Editing a nanobody against an Aureimonas ureilytica Hpt domain protein

Target, an Hpt domain-containing protein from Aureimonas ureilytica: MKMSSCSQDLPVFDRTILLTNCGGDETLVGEIEGLLLAQLSVARRSLREVAPDERMGIAHALKGTARSCGALRLGDLAARLEGEPEAEENVASVTEAILSLEETLRADLACVTGAG

Starting nanobody (VHH): QVQLVESGGGSVQAGGSLRLSCAASGKNLNFYAFGWFRQAPGKEREGVAALIPVFGTTYYADSVKGRFTVSLDNAKNTVYLQMNSLKPEDTALYYCAAGRPRKLGLLLPDEVDYWGQGTQVTVSA

A model of the two together, with the target as the first chain:
Amino acid sequence: MKMSSCSQDLPVFDRTILLTNCGGDETLVGEIEGLLLAQLSVARRSLREVAPDERMGIAHALKGTARSCGALRLGDLAARLEGEPEAEENVASVTEAILSLEETLRADLACVTGAG
Amino acid sequence: QVQLVESGGGSVQAGGSLRLSCAASGKNLNFYAFGWFRQAPGKEREGVAALIPVFGTTYYADSVKGRFTVSLDNAKNTVYLQMNSLKPEDTALYYCAAGRPRKLGLLLPDEVDYWGQGTQVTVSA
């Protein structure tokens, strides 16, 4: 399938994908969301600090994790960063997508676990 | 529910290699934390490696870093532990373990929800 030329057409978070991959287990969804938030925070900080060749590794990990968890916009932008790790606009785009995903996950996690 | 069956244990001389396999069955396997533990006679069970497939992250005890590699074959739902440069101190009963992902790191025994039956690894001098 050809990848979209505009990542804005992809959802920030498709919860159905995550829930399906968790076998309908809402508690597991919440556990994964919590760990994802921790990983996103580390990745966002690292991308500001590391050289382009280290960006590629971070982007590769983000791409796989994001797609598995239903964060398709971040997955697409991470794939672009992986392919062009020296492009500062790709770092900025991934950083913005991480922030948007973090906001969405915090809201969802509060509903799933009852924890705020 | 998750079920775990280990295989690949055996005897080897120091410096040798073994590959342990853990056939996993159940739902949501990519979203569980998997680990390998070992228990030598008279010692407590200790975690040696862990893998969280959804994040693609692996963790190792200091005593095995650089010698052991944990991995997952998604097509076979099988977790592997490649053990290289084996030492007599690696002699133990090795257990595959799975648990809900509570943190990024090695599993603790009380975090494990499912245990395998164990497979013996013996390393002779």
């Amino acid at each position: 399938m050809k990848m979209s030329s505009c990542s804005q057409d992809l959802p920030v978070f498709d919860r159905t994908i995550l829930l399906t991959n968790c076998g309908g287990d809402e508690t597991l969804v919440g556990e994964i969301e919590g760990l994802l938030l921790a990983q996103l925070s580390v990745a966002r900080r690292s991308l500001r600090e590391v050289a382009p060749d280290e960006r590629m590794g971070i982007a590769h990990a983000l791409k796989g994790t994001a797609r598995s968890c239903g964060a398709l916009r971040l997955g697409d932008l991470a794939a672009r960063l992986e392919g062009e790790p020296e492009a500062e606009e790709n770092v900025a785009s991934v950083t913005e997508a991480i922030l948007s995903l973090e906001e969405t996950l915090r809201a969802d996690l509060a509903c799933v676990t009852g924890a705020g | 529910q998750v079920q775990l069956v280990e295989s690949g244990g055996g005897s080897v001389q120091a410096g040798g290699s073994l590959r342990l396999s853990c056939a996993a069955s159940g739902k949501n396997l990519n979203f569980y934390a998997f680990g390998w533990f070992r228990q030598a006679p008279g010692k407590e069970r200790e975690g040696v490696a862990a893998l969280i497939p959804v994040f693609g992250t692996t963790y190792y005890a200091d005593s095995v870093k650089g010698r052991f590699t944990v991995s997952l074959d998604n097509a076979k739902n099988t977790v592997y532990l490649q053990m290289n440069s084996l030492k007599p101190e690696d002699t133990a009963l090795y257990y595959c373990a799975a648990g809900r992902p509570r943190k990024l790191g090695l599993l603790l025994p009380d975090e494990v929800d499912y245990w395998g039956q164990g497979t013996q690894v013996t390393v002779s001098a």

The site is mostly helical. It combines the target's hydrophobic Leu18, Cys22, Leu28, Ile32, Leu35, Leu36 and Cys69 with polar Asn21, Gln39, Thr65 and Ser68 and acidic Asp25 and Glu31. The nanobody meets it with all three CDR loops. Residues are numbered sequentially along each chain, not by an antibody scheme. All structures and binding effects here come from computation rather than experiment.

1. How would you characterise the effect of F31S + Y32M on binding? Result: Very unfavourable; predicted binding suffers greatly, and no reliable pose emerges. In the starting design, the binder's Phe31 in CDR1 nestles among target Leu18, Asn21, Cys22, Leu28, Ile32, Ser68 and Cys69, while its neighbour Tyr32 makes no lasting contact. Losing the ring is the likelier cause, though the edits are not separated here.

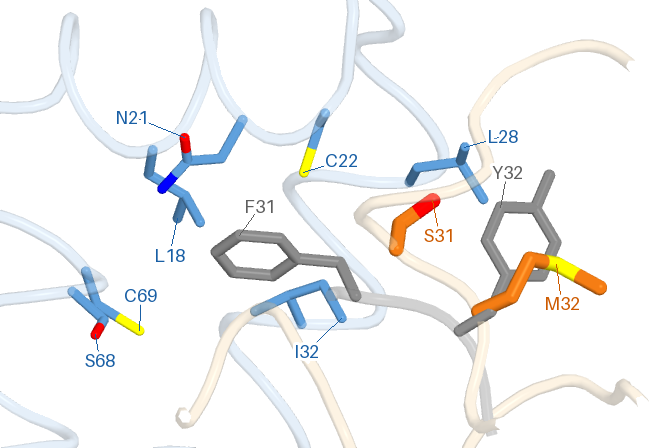
F31S + Y32M near target Leu18, Cys22 and Ile32, with old side chains gray, new ones orange and target residues blue. Here and below, any dashes link polar atoms that lie close in one sampled model; the discussion ignores those that don't recur across predictions.

2. Should P101Y be considered a gain-of-binding variant? Result: No, it is predicted to lose binding heavily. The binder's Pro101 in CDR3 rests against target Leu35, whereas the tyrosine variant cannot be placed with confidence. A compact proline may both fit this spot and hold the loop in shape.

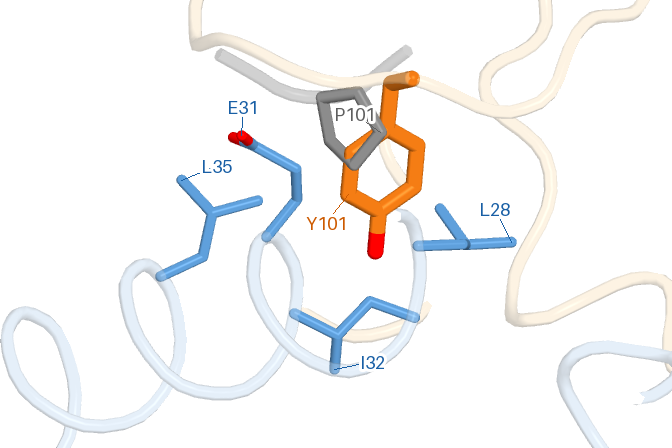
P101Y beside target Leu28, Glu31, Ile32 and Leu35.

3. Would F31M + F55V bind more weakly or more strongly than the best design so far? Result: Much more weakly, the model suggests, with no dependable pose. Besides Phe31, this removes the binder's Phe55 in CDR2, which lies against target Leu35, Leu36, Gln39 and Thr65. Both replacements are hydrophobic but smaller, and either could be responsible.

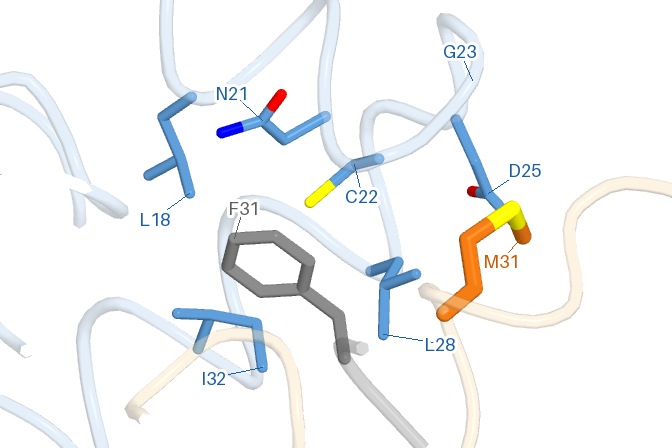
The F31M edit near target Leu18, Cys22, Leu28 and Ile32.

4. What is the effect of K103R + D110G on binding? Result: Favourable; predicted binding improves, and both CDR3 edits are carried forward. Arg103 only grazes target Leu35, as lysine did, and position 110 has no regular target contact before or after. Elsewhere, binder Asn30 gains a hydrogen bond to target Ser68. The edited residues' contacts do not explain the gain, and neither edit can be credited alone.

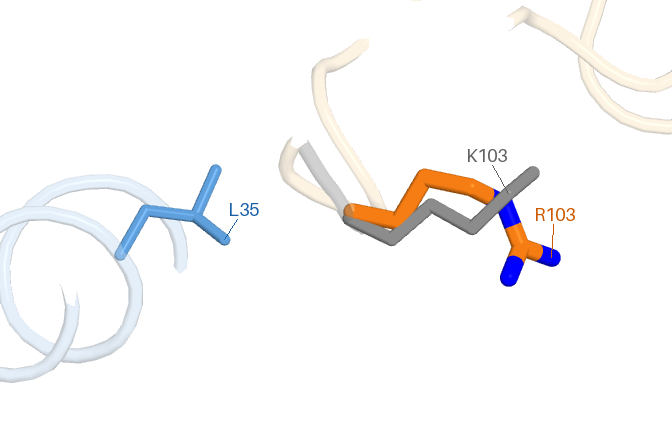
The K103R edit beside target Leu35.

5. Is F55N a gain-of-binding variant? Result: No, predicted binding falls sharply and the pose becomes uncertain. Binder Phe55 covers target Leu35, Leu36, Gln39 and Thr65, and also forms a backbone hydrogen bond to Gln39. A short, polar asparagine is probably a poor partner for the leucines.

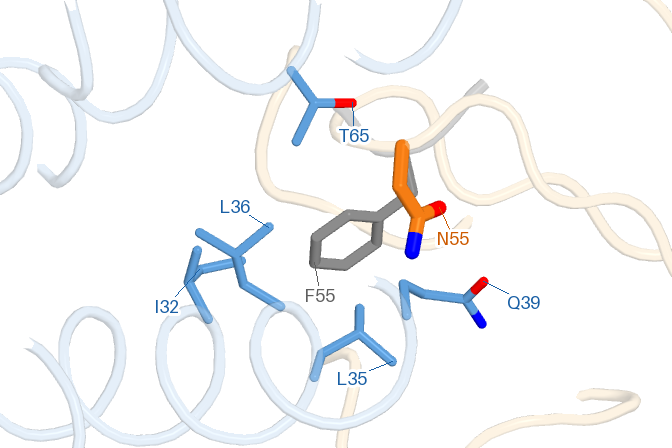
F55N among target Ile32, Leu35, Leu36, Gln39 and Thr65.

6. Would V54K weaken or strengthen binding relative to the best design so far? Result: Weaken it greatly, according to the prediction, which finds no convincing pose. Binder Val54 in CDR2 hydrogen-bonds to target Thr65 through its backbone. Lysine could in principle keep that bond, so the trouble may be fitting a long, charged side chain so close to the target.

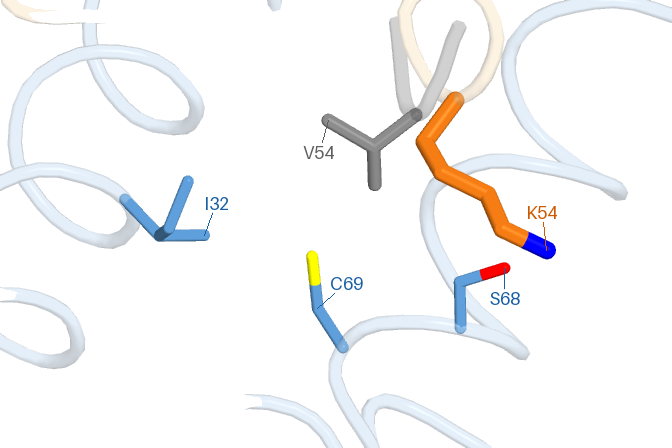
V54K near target Ile32, Ser68 and Cys69.

7. How does F55Y + T57I affect binding? Result: Very unfavourably; modelled binding suffers badly, with no trustworthy pose. In CDR2, Thr57 only brushes target Gln39, while Phe55 sits against Leu35 and Leu36. Tyrosine's added hydroxyl may be unwelcome there, but this pair cannot settle which edit is at fault.

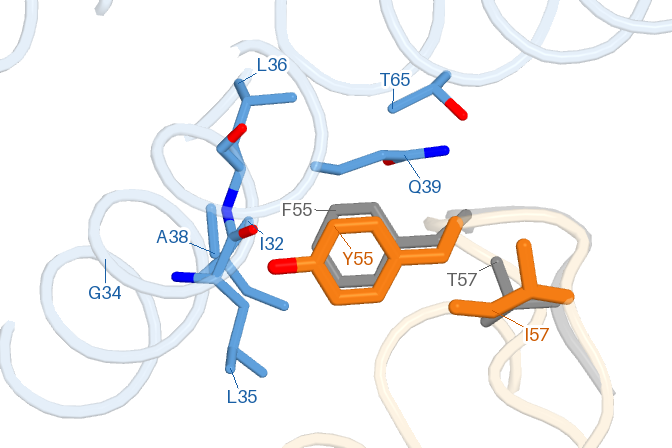
F55Y + T57I laid onto the earlier design's pose, near target Leu35, Leu36, Gln39 and Thr65.

8. Does R100H count as a gain-of-binding variant? Result: No, it is predicted to lose binding. Binder Arg100 in CDR3 forms salt bridges with target Asp25 and Glu31. Histidine hydrogen-bonds to Asp25 and touches Thr27, Leu28 and Glu31, but being shorter and mostly neutral, it makes neither salt bridge, which plausibly explains the drop. Other contacts shift too: binder Arg102 settles against target Glu31 and Leu35, while binder Leu104 leaves Leu35.

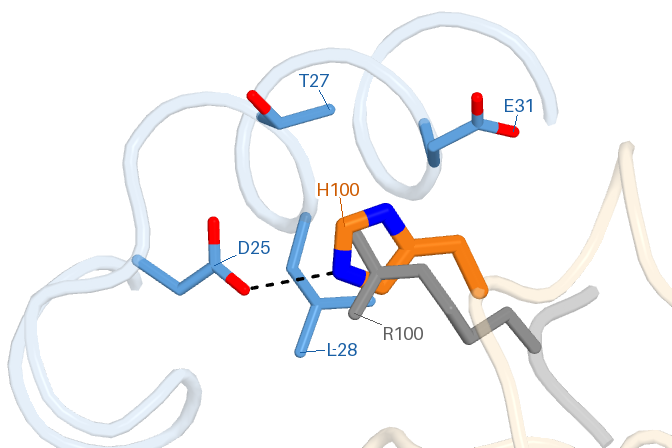
R100H with target Asp25, Thr27, Leu28 and Glu31.

9. Would F31M + R103F bind more weakly or more strongly than the best design so far? Result: Far more weakly, by prediction, and without a credible pose. Binder Arg103 hardly reaches target Leu35, whereas Phe31 fills the pocket around Leu18, Cys22 and Ile32. A flexible methionine may fill it less well, although R103F could also contribute.

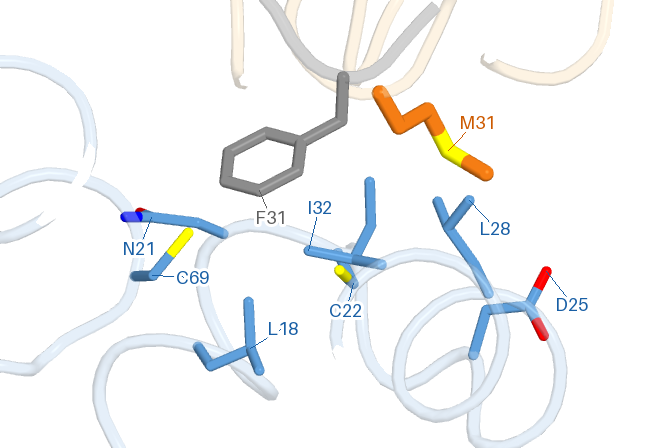
The F31M edit laid onto the earlier design's pose, near target Leu18, Cys22, Ile32 and Cys69.

10. How would you describe the effect of L104F on binding? Result: Favourable; computed binding improves, and the edit is kept. Both leucine and phenylalanine at this CDR3 position lean on target Leu35, and the broader ring may cover it better. Binder Arg100 also gains packing against target Glu31. The improvement comes despite losing the binder's Asn30 hydrogen bond to Ser68 and its Arg102 salt bridge to Glu31.

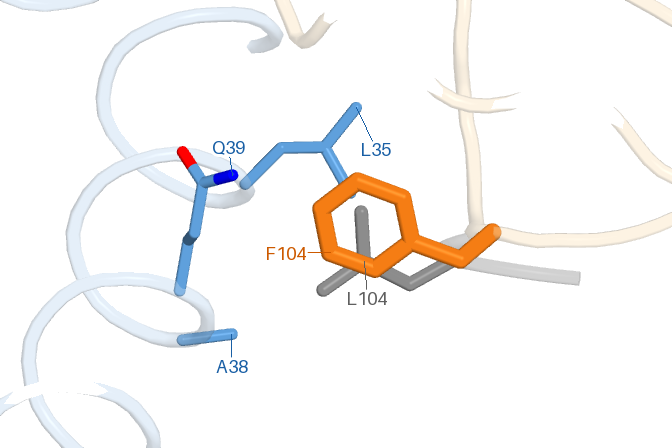
L104F beside target Leu35, Ala38 and Gln39.

11. Should N28Y + F31W be considered a gain-of-binding variant? Result: No, it loses binding in the model. In CDR1, Tyr28 keeps asparagine's contact with target Asn21 and adds Gly23. Trp31 retains phenylalanine's partners and adds a hydrogen bond to the Asn21 backbone. However, binder Arg100 loses its salt bridge to target Glu31, which pairs with Arg102 instead. The bulkier residues may nudge the binder out of its preferred position, though their effects cannot be separated.

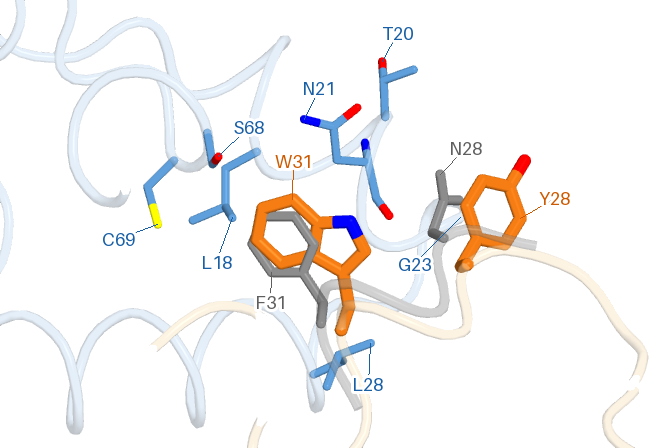
N28Y + F31W near target Leu18, Asn21, Gly23 and Ser68.

12. Would P101L + F104M bind more weakly or more strongly than the best design so far? Result: More weakly, the prediction says. Both new residues keep contact with target Leu35; Leu101 trades Leu28 for Ile32, and Met104 adds Gln39. Meanwhile, binder Phe55 loses its packing on target Ile32, and Arg100 its packing on Glu31. Two more flexible residues may brace CDR3 less well, but either edit could dominate.

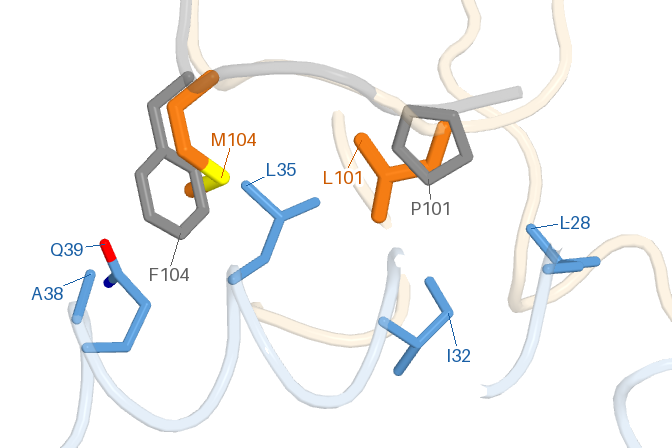
P101L + F104M along target Leu28, Ile32, Leu35 and Gln39.

13. What effect does F31S have on its own? Result: A very unfavourable one; predicted binding collapses and no reliable pose remains. This isolates an edit from the first variant and shows that it is enough to cause such a loss. Serine is presumably too small and polar for the pocket lined by target Leu18, Cys22, Ile32 and Cys69.

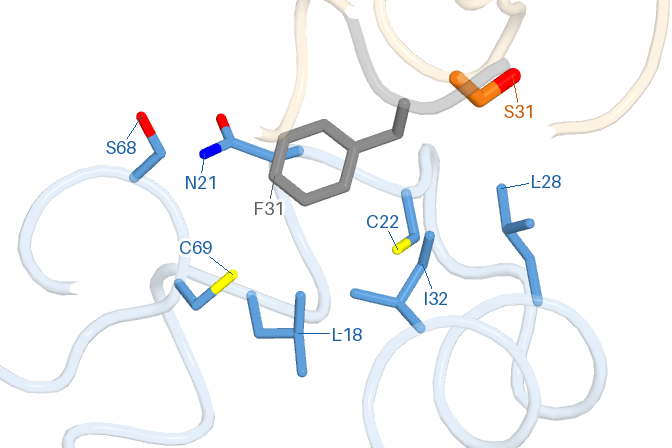
F31S among target Leu18, Cys22, Ile32 and Cys69.

14. Is F55M a gain-of-binding variant? Result: No, predicted binding is about neutral, and Phe55 stays. Methionine keeps the packing against target Leu35, Leu36 and Thr65, gives up that against Ile32 and Gln39, and makes a backbone hydrogen bond to Gln39. This position appears to need a sizeable nonpolar side chain, though not necessarily a ring.

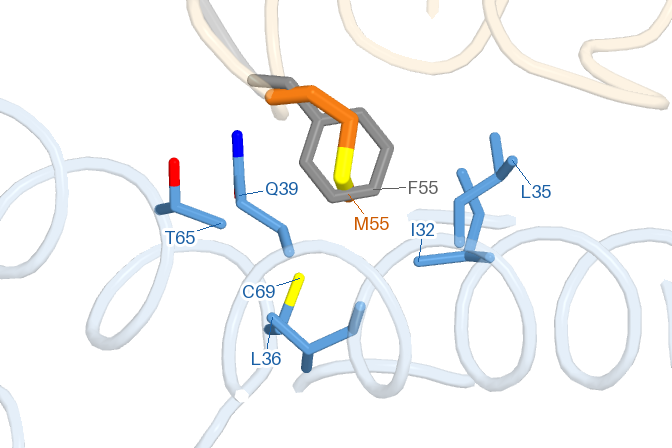
F55M with target Leu35, Leu36, Gln39 and Thr65.

15. Would F55Y alone bind more weakly or more strongly than the best design so far? Result: Much more weakly, the model indicates, so the loss does not require T57I. Binder Phe55 fits among target Ile32, Leu35, Leu36, Gln39 and Thr65, yet tyrosine yields no secure pose. Since methionine is tolerated, the likely problem is a hydroxyl that lacks room or a polar partner.

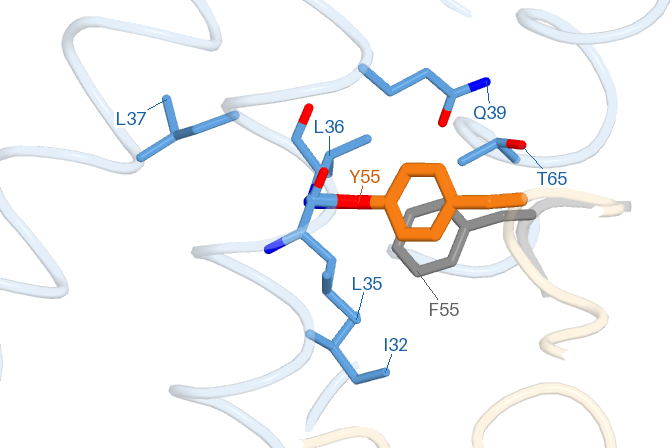
F55Y near target Ile32, Leu35, Leu36 and Thr65.

16. How would you characterise the effect of G99A? Result: Favourable; predicted binding improves, and the edit is carried forward. Neither glycine nor alanine here makes lasting contact with the target, but nearby binder Pro101 shifts its packing from target Leu35 to Ile32. The contacts alone do not explain the gain; alanine may steady CDR3 by restricting its backbone.

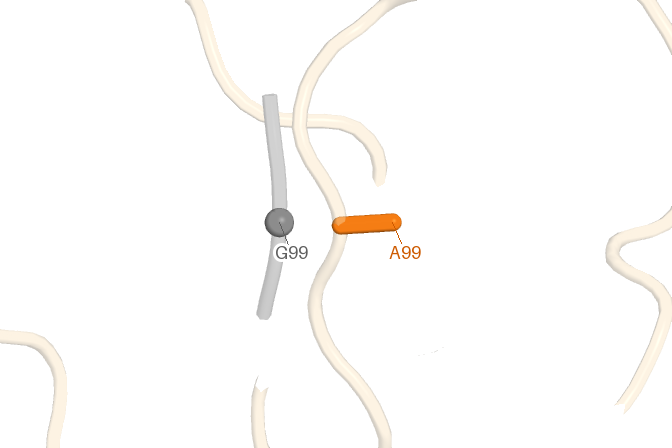
G99A, with no target residue close enough to be drawn.

17. With Ala99 in place, does F31S count as a gain-of-binding variant? Result: No, it is again predicted to lose binding severely, with no dependable pose. Binder Phe31 still lies against target Leu18, Asn21, Cys22, Ile32 and Ser68, and the changes in CDR3 apparently cannot make up for its removal.

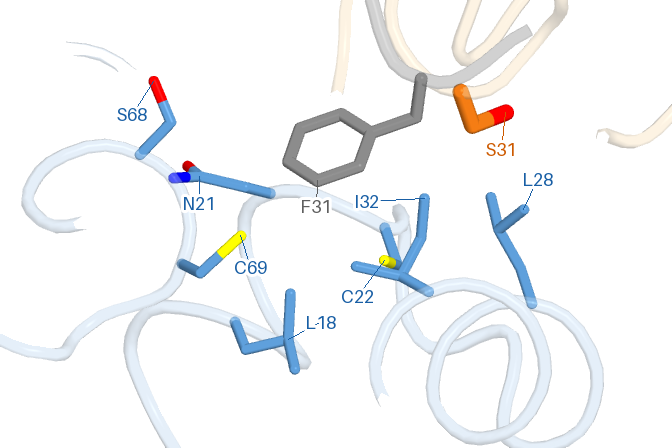
F31S laid onto the earlier design's pose, near target Leu18, Asn21, Cys22, Ile32 and Ser68.

The best design overall carries G99A + K103R + L104F + D110G. It is predicted to bind far better than the starting nanobody, and its interface is modelled with confidence.

Final sequence: QVQLVESGGGSVQAGGSLRLSCAASGKNLNFYAFGWFRQAPGKEREGVAALIPVFGTTYYADSVKGRFTVSLDNAKNTVYLQMNSLKPEDTALYYCAAARPRRFGLLLPGEVDYWGQGTQVTVSA

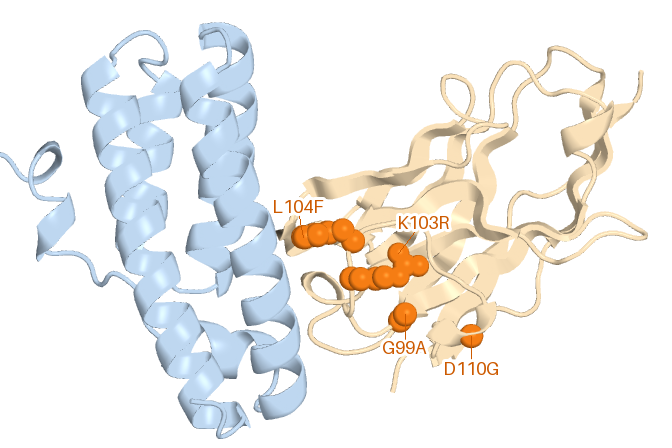
The final complex, with the target pale blue, the binder pale orange and side chains that differ from the start shown as orange spheres.

What does this target want from a binder? The predictions favour two hydrophobic anchors: phenylalanine at binder position 31, in the pocket around target Leu18, Cys22 and Ile32, and phenylalanine or methionine at 55, against Leu35 and Leu36. Binder Val54 supplies a backbone hydrogen bond to target Thr65. In CDR3, they favour arginine at 100 to pair with target Asp25 and Glu31, compact proline at 101 against Leu28 and Ile32, and phenylalanine at 104 over Leu35 and Gln39. Ala99 and the Arg103 and Gly110 pair also help in the model, probably indirectly.

The predictions argue against serine at 31, asparagine or tyrosine at 55, lysine at 54, histidine at 100 and tyrosine at 101. Methionine and tryptophan at 31 fare worse too, though only ever tested alongside other edits. The favoured approach is to preserve the anchors and the salt bridges while refining the CDR3 residues around them.